# A minibinder on the edge of a leucine-rich repeat protein

The surface covered by this 71-residue minibinder lies at the C-terminal end of the target sequence, where a short strand and its neighboring loops present both polar and nonpolar side chains. The target is a leucine-rich repeat domain-containing protein from Bacteroides thetaiotaomicron.

Target sequence: MDIPGSVTDLGKNTEVSTSQYEGWVFENCTNLSTITLHEGLKKLYVSTFSRCGVVSINIPTTVTDIPDYAFQECQNLERVTWHNGITQIGEAAFLRCRSLKAITIPTGVTVLRNNLFDECANLQYVTLHHNITEIQVRAFT

Starting binder: DNNKPIAGFASKDDKKPVWELTKEGDDYLLRFLKIVDKSETTVTLDGKTYDISDKSLEGMSAKDFDELFAQ

Modelled complex:
């Protein structure tokens, strides 16, 4: 596994495909509004989109873990499309996603970890499945 | 009927988001309504009045949700 690179300044409304940037971390890419994750992508890194400007994101079926802080402070993020093959969502993965209004928790996820949707000021609807065994501290504040 | 909503608080902070829980088949829908002081016992939204419980989502499981609807 190559060590992933970091992308820090792509200009406003930059679109990125992971076939071009596979393995890269986009922390602090506040101008990155659109990214396409290729279905061959296997891993997201801790904080990979922290403080990123993305409006929507589709998680490919080849990714089963959303790491800690993956979308922390994605203030423009409105829509997450994912799949029931996801089994882990990290702590604070959507901390301060202030534009997120609704989300459906994957059926493979049994624990909503600390601070998962903390400070998601516009979050109105969350769908939970019968597999939930624990909602941890400040998952919905 | 298992479709009756259950309302409560989302956290244990001094001011808490009010949540409404409904059961839809094997799924649960959480709706976050507004921030209130914990001393409030009701909230009125869109002409409907909800009794607010002192129940926190922290530590809850789907089994706990089922027990709330069974009451």
């Amino acid at each position: 596994m190559d060590i992933p690179g970091s992308v820090t300044d792509l200009g406003k409304n930059t679109e990125v495909s992971t076939s071009q940037y596979e393995g890269w971390v986009f922390e602090n890419c506040t101008n990155l509004s659109t990214i396409t994750l290729h279905e061959g992508l296997k891993k997201l890194y801790v904080s990979t989109f922290s403080r990123c400007g993305v409006v929507s994101i589709n998680i490919p079926t080849t990714v089963t873990d959303i790491p800690d802080y993956a979308f922390q402070e994605c203030q423009n993020l409105e829509r997450v499309t994912w799949h029931n093959g996801i089994t882990q969502i990290g702590e604070a993965a959507f901390l301060r996603c202030r534009s997120l209004k609704a989300i459906t928790i994957p059926t493979g996820v049994t624990v909503l970890r600390n601070n998962l949707f903390d400070e998601c000021a516009n979050l109105q609807y969350v769908t939970l499945h019968h597999n939930i065994t624990e909602i941890q501290v400040r998952a919905f504040t | 009927d298992n479709n009756k909503p259950i309302a409560g608080f989302a956290s244990k902070d001094d001011k808490k988001p009010v949540w409404e829980l409904t059961k839809e088949g094997d799924d649960y829908l959480l709706r976050f309504l507004k921030i209130v002081d914990k001393s409030e016992t009701t909230v009125t939204l869109d002409g409907k009045t909800y009794d607010i419980s002192d129940k926190s989502l922290e530590g809850m499981s789907a089994k706990d949700f089922d027990e709330l609807f069974a009451q």

All structures and binding outcomes here are computational estimates, and none has been measured. Each mutant carries replacements in the binder and is compared with the template, the best design up to that point.

## 1. A10L+F65G

The model's output for A10L+F65G is greatly impaired binding. In the template, A10 in strand 1 grazes target F140, and F65 in helix 1 rests against target L128. The mutant has no reliable pose. Glycine removes an aromatic ring and tends to destabilize helices, a plausible cause, although the two replacements cannot be separated.

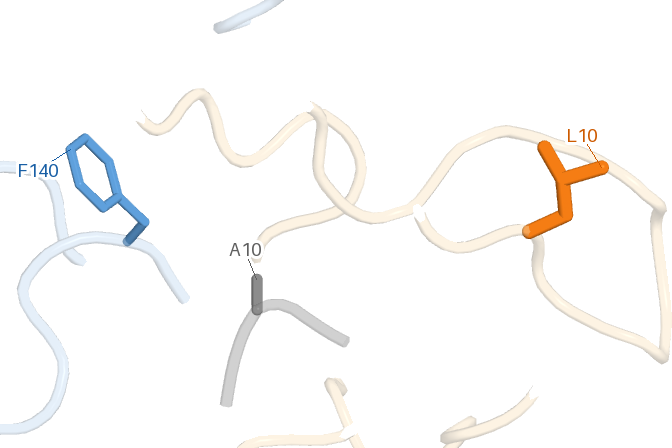
A10L near target F140, with the mutant laid onto the template's pose, the old side chain gray, the new one orange and the target blue. Here and below, any dashes link polar atoms that lie close in one sampled model; the text follows the consensus of the predictions, so the two can differ.

## 2. E58Y

According to the structural model, E58Y sharply decreases binding. The binder's loop residue E58 lies against target V137, but with tyrosine there the binder cannot be placed with confidence. The ring may be too bulky for this position.

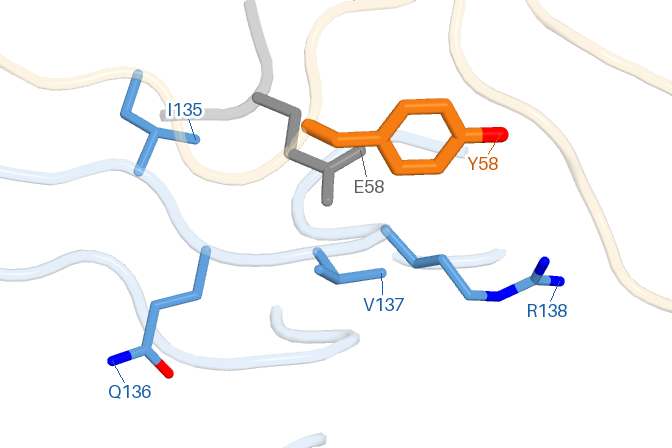
E58Y beside target I135, Q136, V137 and R138.

## 3. M60R

If we introduce M60R, we can expect looser binding. This loop position keeps its backbone hydrogen bond to target I135. Elsewhere, binder F65 reaches I135, but D27 and Y28 lose their contacts with target H129, and binder K16 approaches target R138. Those losses and the repulsion between positive charges may explain the decline.

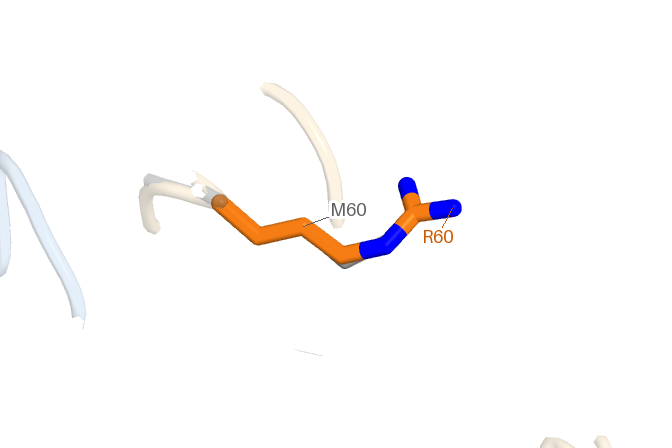
M60R, with no target residue close enough to be drawn.

## 4. L30Q+L57Q

The prediction marks L30Q+L57Q as a much worse binder. L30, in strand 3, hydrogen-bonds through its backbone to target V126 and touches L128 and F140, while the binder's loop residue L57 meets target I135 and F140. No dependable pose remains. Polar amides probably suit this hydrophobic patch poorly, though either replacement could be responsible.

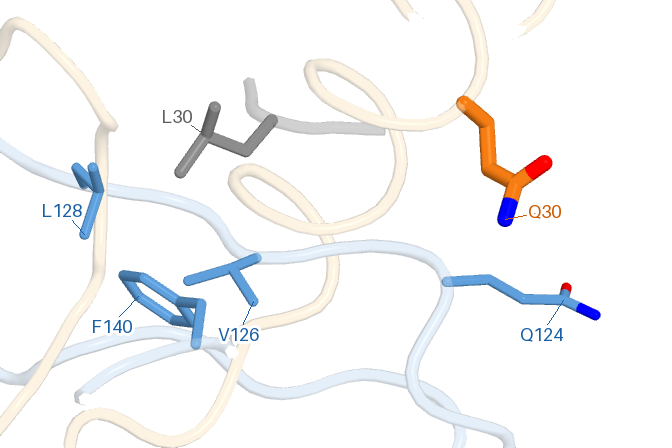
L30Q, laid onto the template's pose, with target Q124, V126, L128 and F140.

## 5. K16Y

Consider K16Y, which is predicted to leave binding about the same. The lysine, in strand 2, makes no lasting contact with the target, and tyrosine only brushes target T141, apparently too lightly to matter.

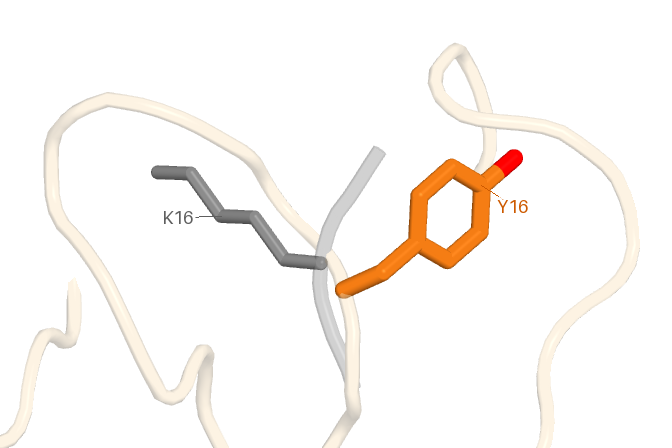
K16Y, with no target residue within drawing range.

## 6. D13F+D27E

Computed against the template, D13F+D27E is essentially flat for binding. Phenylalanine gives up the salt bridge from the binder's loop residue D13 to target R138. In strand 3, E27 still lies against target T127 and touches H129, but without the aspartate's hydrogen bond to that histidine. Neither polar interaction seems essential.

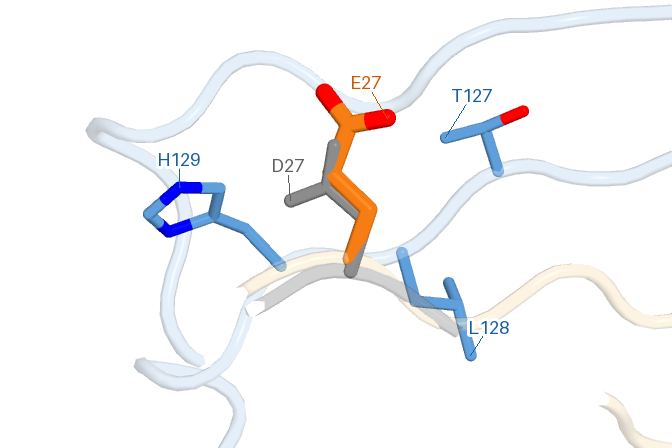
D27E beside target T127, L128 and H129.

## 7. P17L

For P17L, the model reports improved binding. Both proline and leucine contact target T141 from strand 2. Binder Y28 gains a contact with target H130, while the salt bridge between binder D13 and target R138 disappears. Leucine generally fits a strand better than proline, which may help the binder settle. This mutant becomes the template.

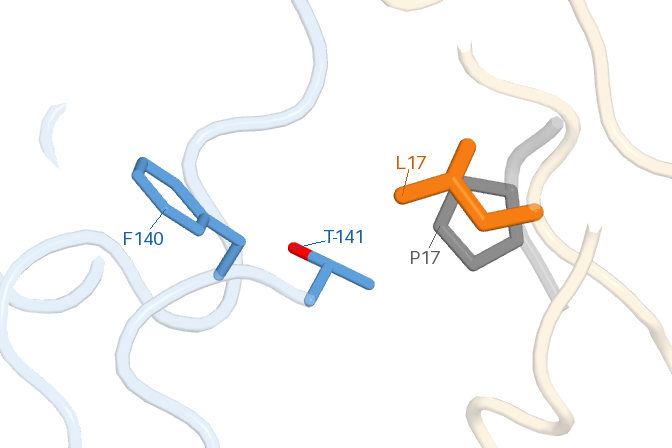
P17L beside target F140 and T141.

## 8. E58D

In the structural model, E58D leaves binding largely unaffected. The shorter acid preserves the contact with target V137 and adds a hydrogen bond to the backbone of target R138, while binder F65 reaches target I135. These additions bring no clear benefit, and E58 stays.

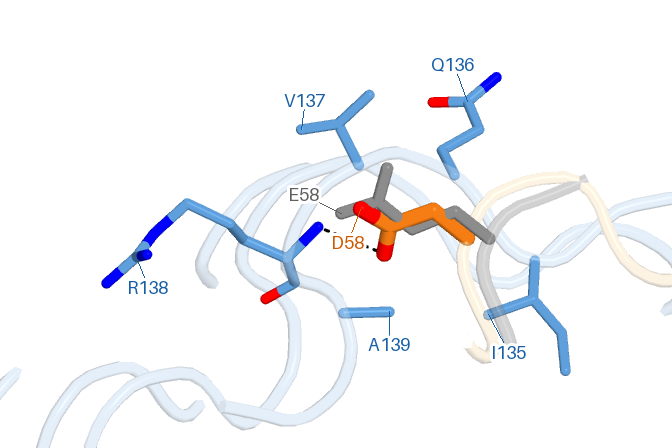
E58D alongside the target loop from I135 to A139.

## 9. L57D

With L57D introduced, the expected result is far looser binding. Leucine lies against target F140, whereas aspartate only skims target V137 and R138. Binder F32 loses target L123 and F140, and Y28 loses target H130. New contacts from binder W19 to target V126 and F140, and from F65 to target I135, evidently do not compensate. A charge here probably disrupts the nonpolar packing around F140.

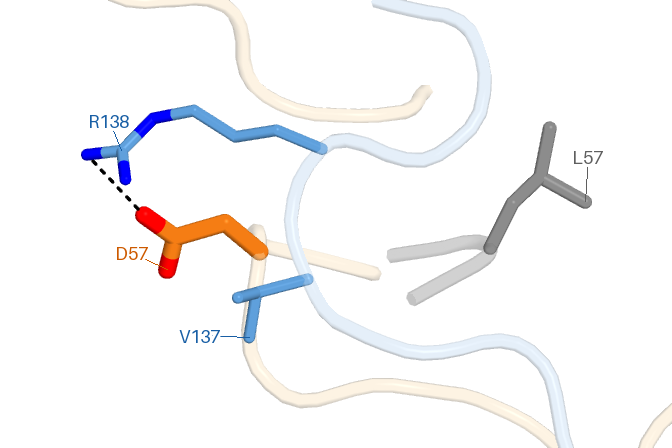
L57D near target V137 and R138, with the template laid onto the mutant's pose.

## 10. S61L

S61L is annotated as a much worse binder in the prediction. The small loop serine touches target T133, and leucine leaves no credible pose. A branched, nonpolar side chain may fit badly beside this polar residue or disturb the binder's turn into helix 1.

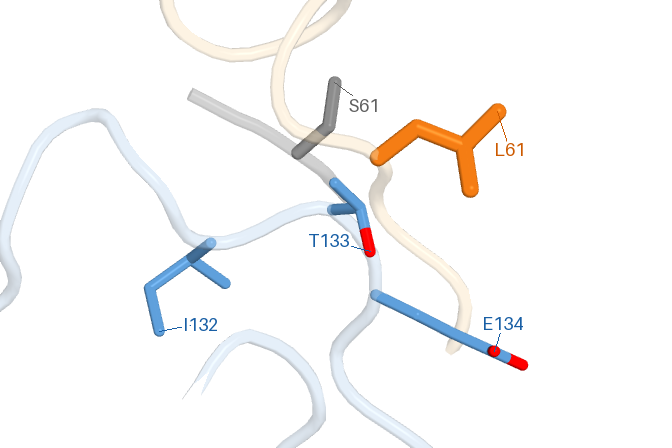
S61L beside target I132, T133 and E134.

## 11. L30T

Now take L30T, which is predicted to hurt binding severely. L30 pairs its backbone with target V126 and sets its side chain against V126 and F140. With threonine, the model finds no convincing arrangement. Threonine favors strands, so the likelier problem is that it is too short and polar for this patch, consistent with the mutant containing L30Q.

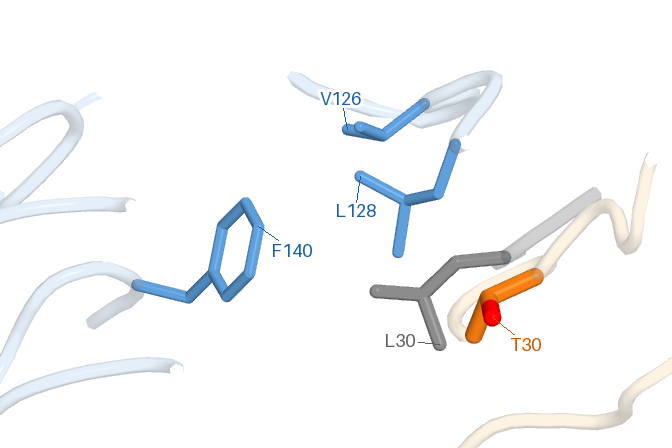
L30T, laid onto the template's pose, with target V126, L128 and F140.

## 12. F9G+S61N

The computed comparison of F9G+S61N with the template shows little change in binding. Glycine gives up the contact that F9 makes from strand 1 to target T141, while N61 keeps serine's contact with target T133. Set beside S61L, this suggests that position 61 accepts a somewhat larger side chain if it is polar.

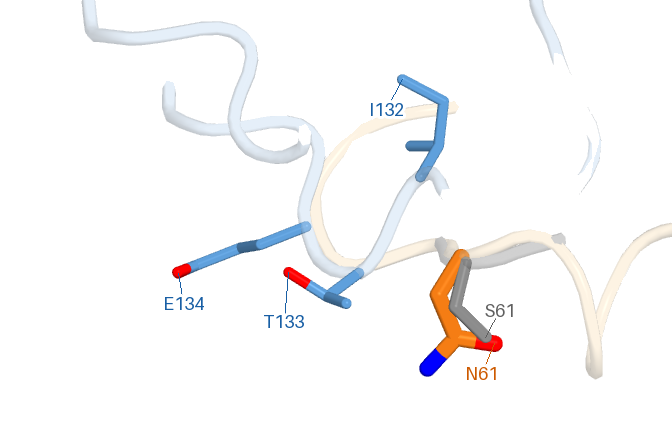
S61N beside target I132, T133 and E134.

## 13. L45V

The model returns improved binding for L45V. Neither side chain at this strand 4 position has a persistent contact with the target. Elsewhere, binder S11 makes a backbone hydrogen bond to target T141, and binder K12 both touches T141 and bonds to its backbone. The effect appears indirect, perhaps a repacking that shifts strand 1. V45 is carried forward.

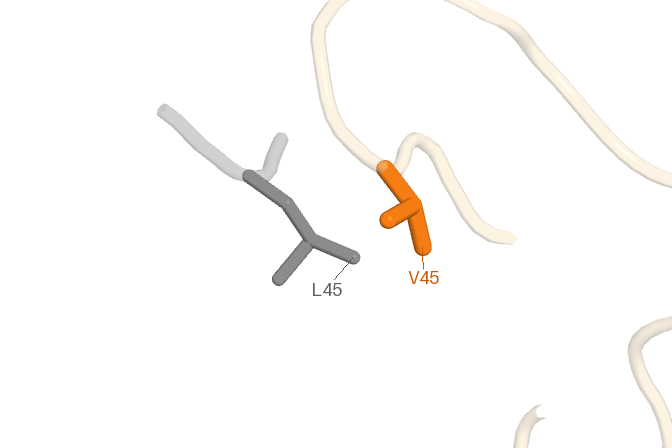
L45V, with no target residue near enough to be shown.

## 14. D27N+F32Y

According to the model, D27N+F32Y increases binding. N27 stays against target T127 but lacks the hydrogen bond to H129. Y32 keeps the backbone bond to target Q124 and now leans on that residue instead of L123 and F140. Binder W19 gains contacts with target L123, V126 and F140, while L57 loses target I135 and F140, and S11 loses its bond to target T141.

Tryptophan's broad ring may cover the hydrophobic patch more effectively, but neither replacement can be credited alone. Both enter the template.

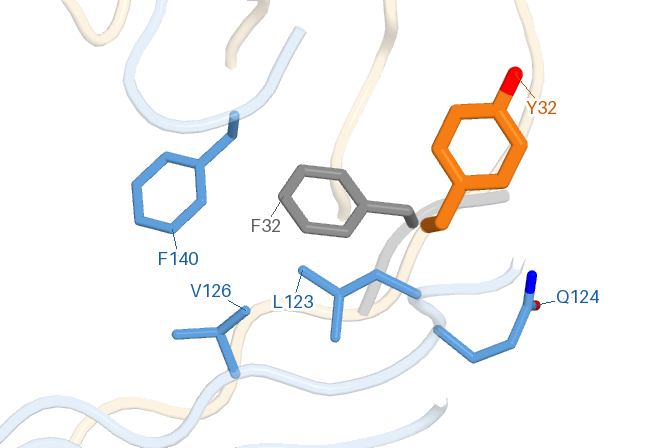
F32Y with target L123, Q124, V126 and F140.

## 15. D26G+R31S

If we introduce D26G+R31S, the forecast is much looser binding. The binder's loop residue D26 forms a backbone hydrogen bond with target H130, and R31 in strand 3 lies against target Y125. The mutant has no trustworthy pose. Glycine may slacken the loop, and serine cannot cover a ring as arginine does, but their separate effects are unknown.

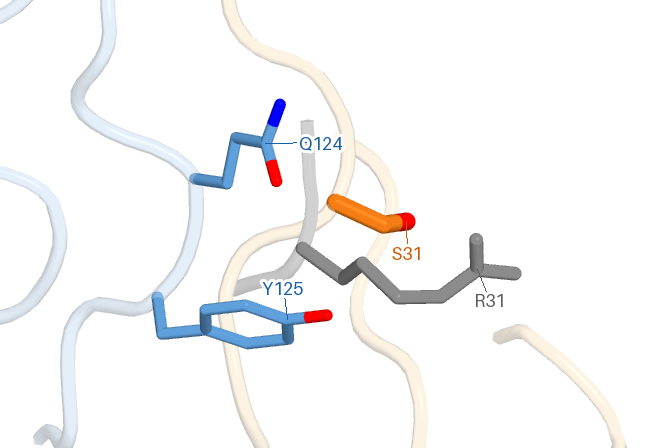
R31S beside target Q124 and Y125.

## 16. E58D

On the present template, E58D is predicted to be a roughly neutral change. Aspartate again keeps the contact with target V137, this time without the bond to R138, and binder Y28 gains a hydrogen bond to target H130. Either acid seems adequate, and E58 is retained.

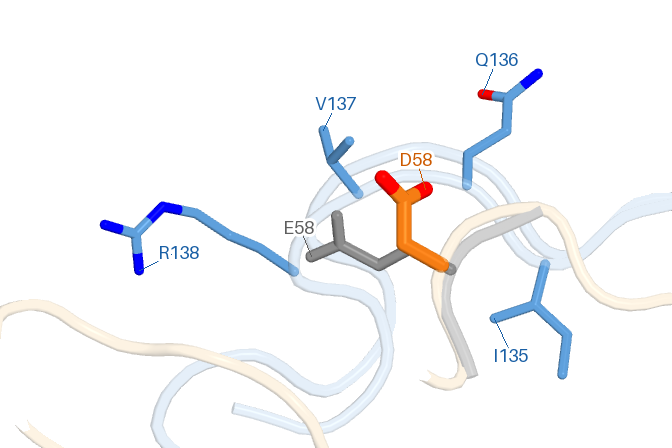
E58D beside target I135, Q136, V137 and R138.

## What the target asks of a binder

The best design carries P17L+D27N+F32Y+L45V. It is predicted to bind far better than the starting design, with a confidently modelled interface.

Final binder: DNNKPIAGFASKDDKKLVWELTKEGDNYLLRYLKIVDKSETTVTVDGKTYDISDKSLEGMSAKDFDELFAQ

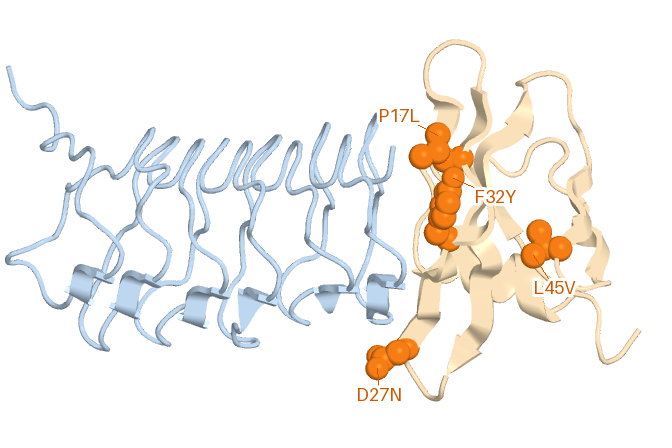
The final complex, with the target pale blue, the binder pale orange and the side chains that differ from the start as orange spheres.

The predictions favor an interface built on backbone pairing. Binder positions 26, 28, 30 and 32 bond to target H130, L128, V126 and Q124, while positions 59, 60 and 62 bond to target I135 and I132. Large nonpolar side chains, binder W19, L30 and F65, cover the patch formed by target V126, L128 and F140. Binder L29 and R31 lie against target Y125, and binder K12 forms salt bridges with target D118 and E119.

The models also prefer leucine to proline at binder position 17, valine at 45, and N27 together with Y32. Either acid serves at 58, and serine or asparagine at 61. Leucine is best kept at 57, even though it no longer touches the target. The salt bridge to target R138 appears dispensable.

The changes to avoid are polar residues at binder position 30, aspartate at 57, tyrosine at 58, arginine at 60 and leucine at 61, along with the pairs A10L+F65G and D26G+R31S.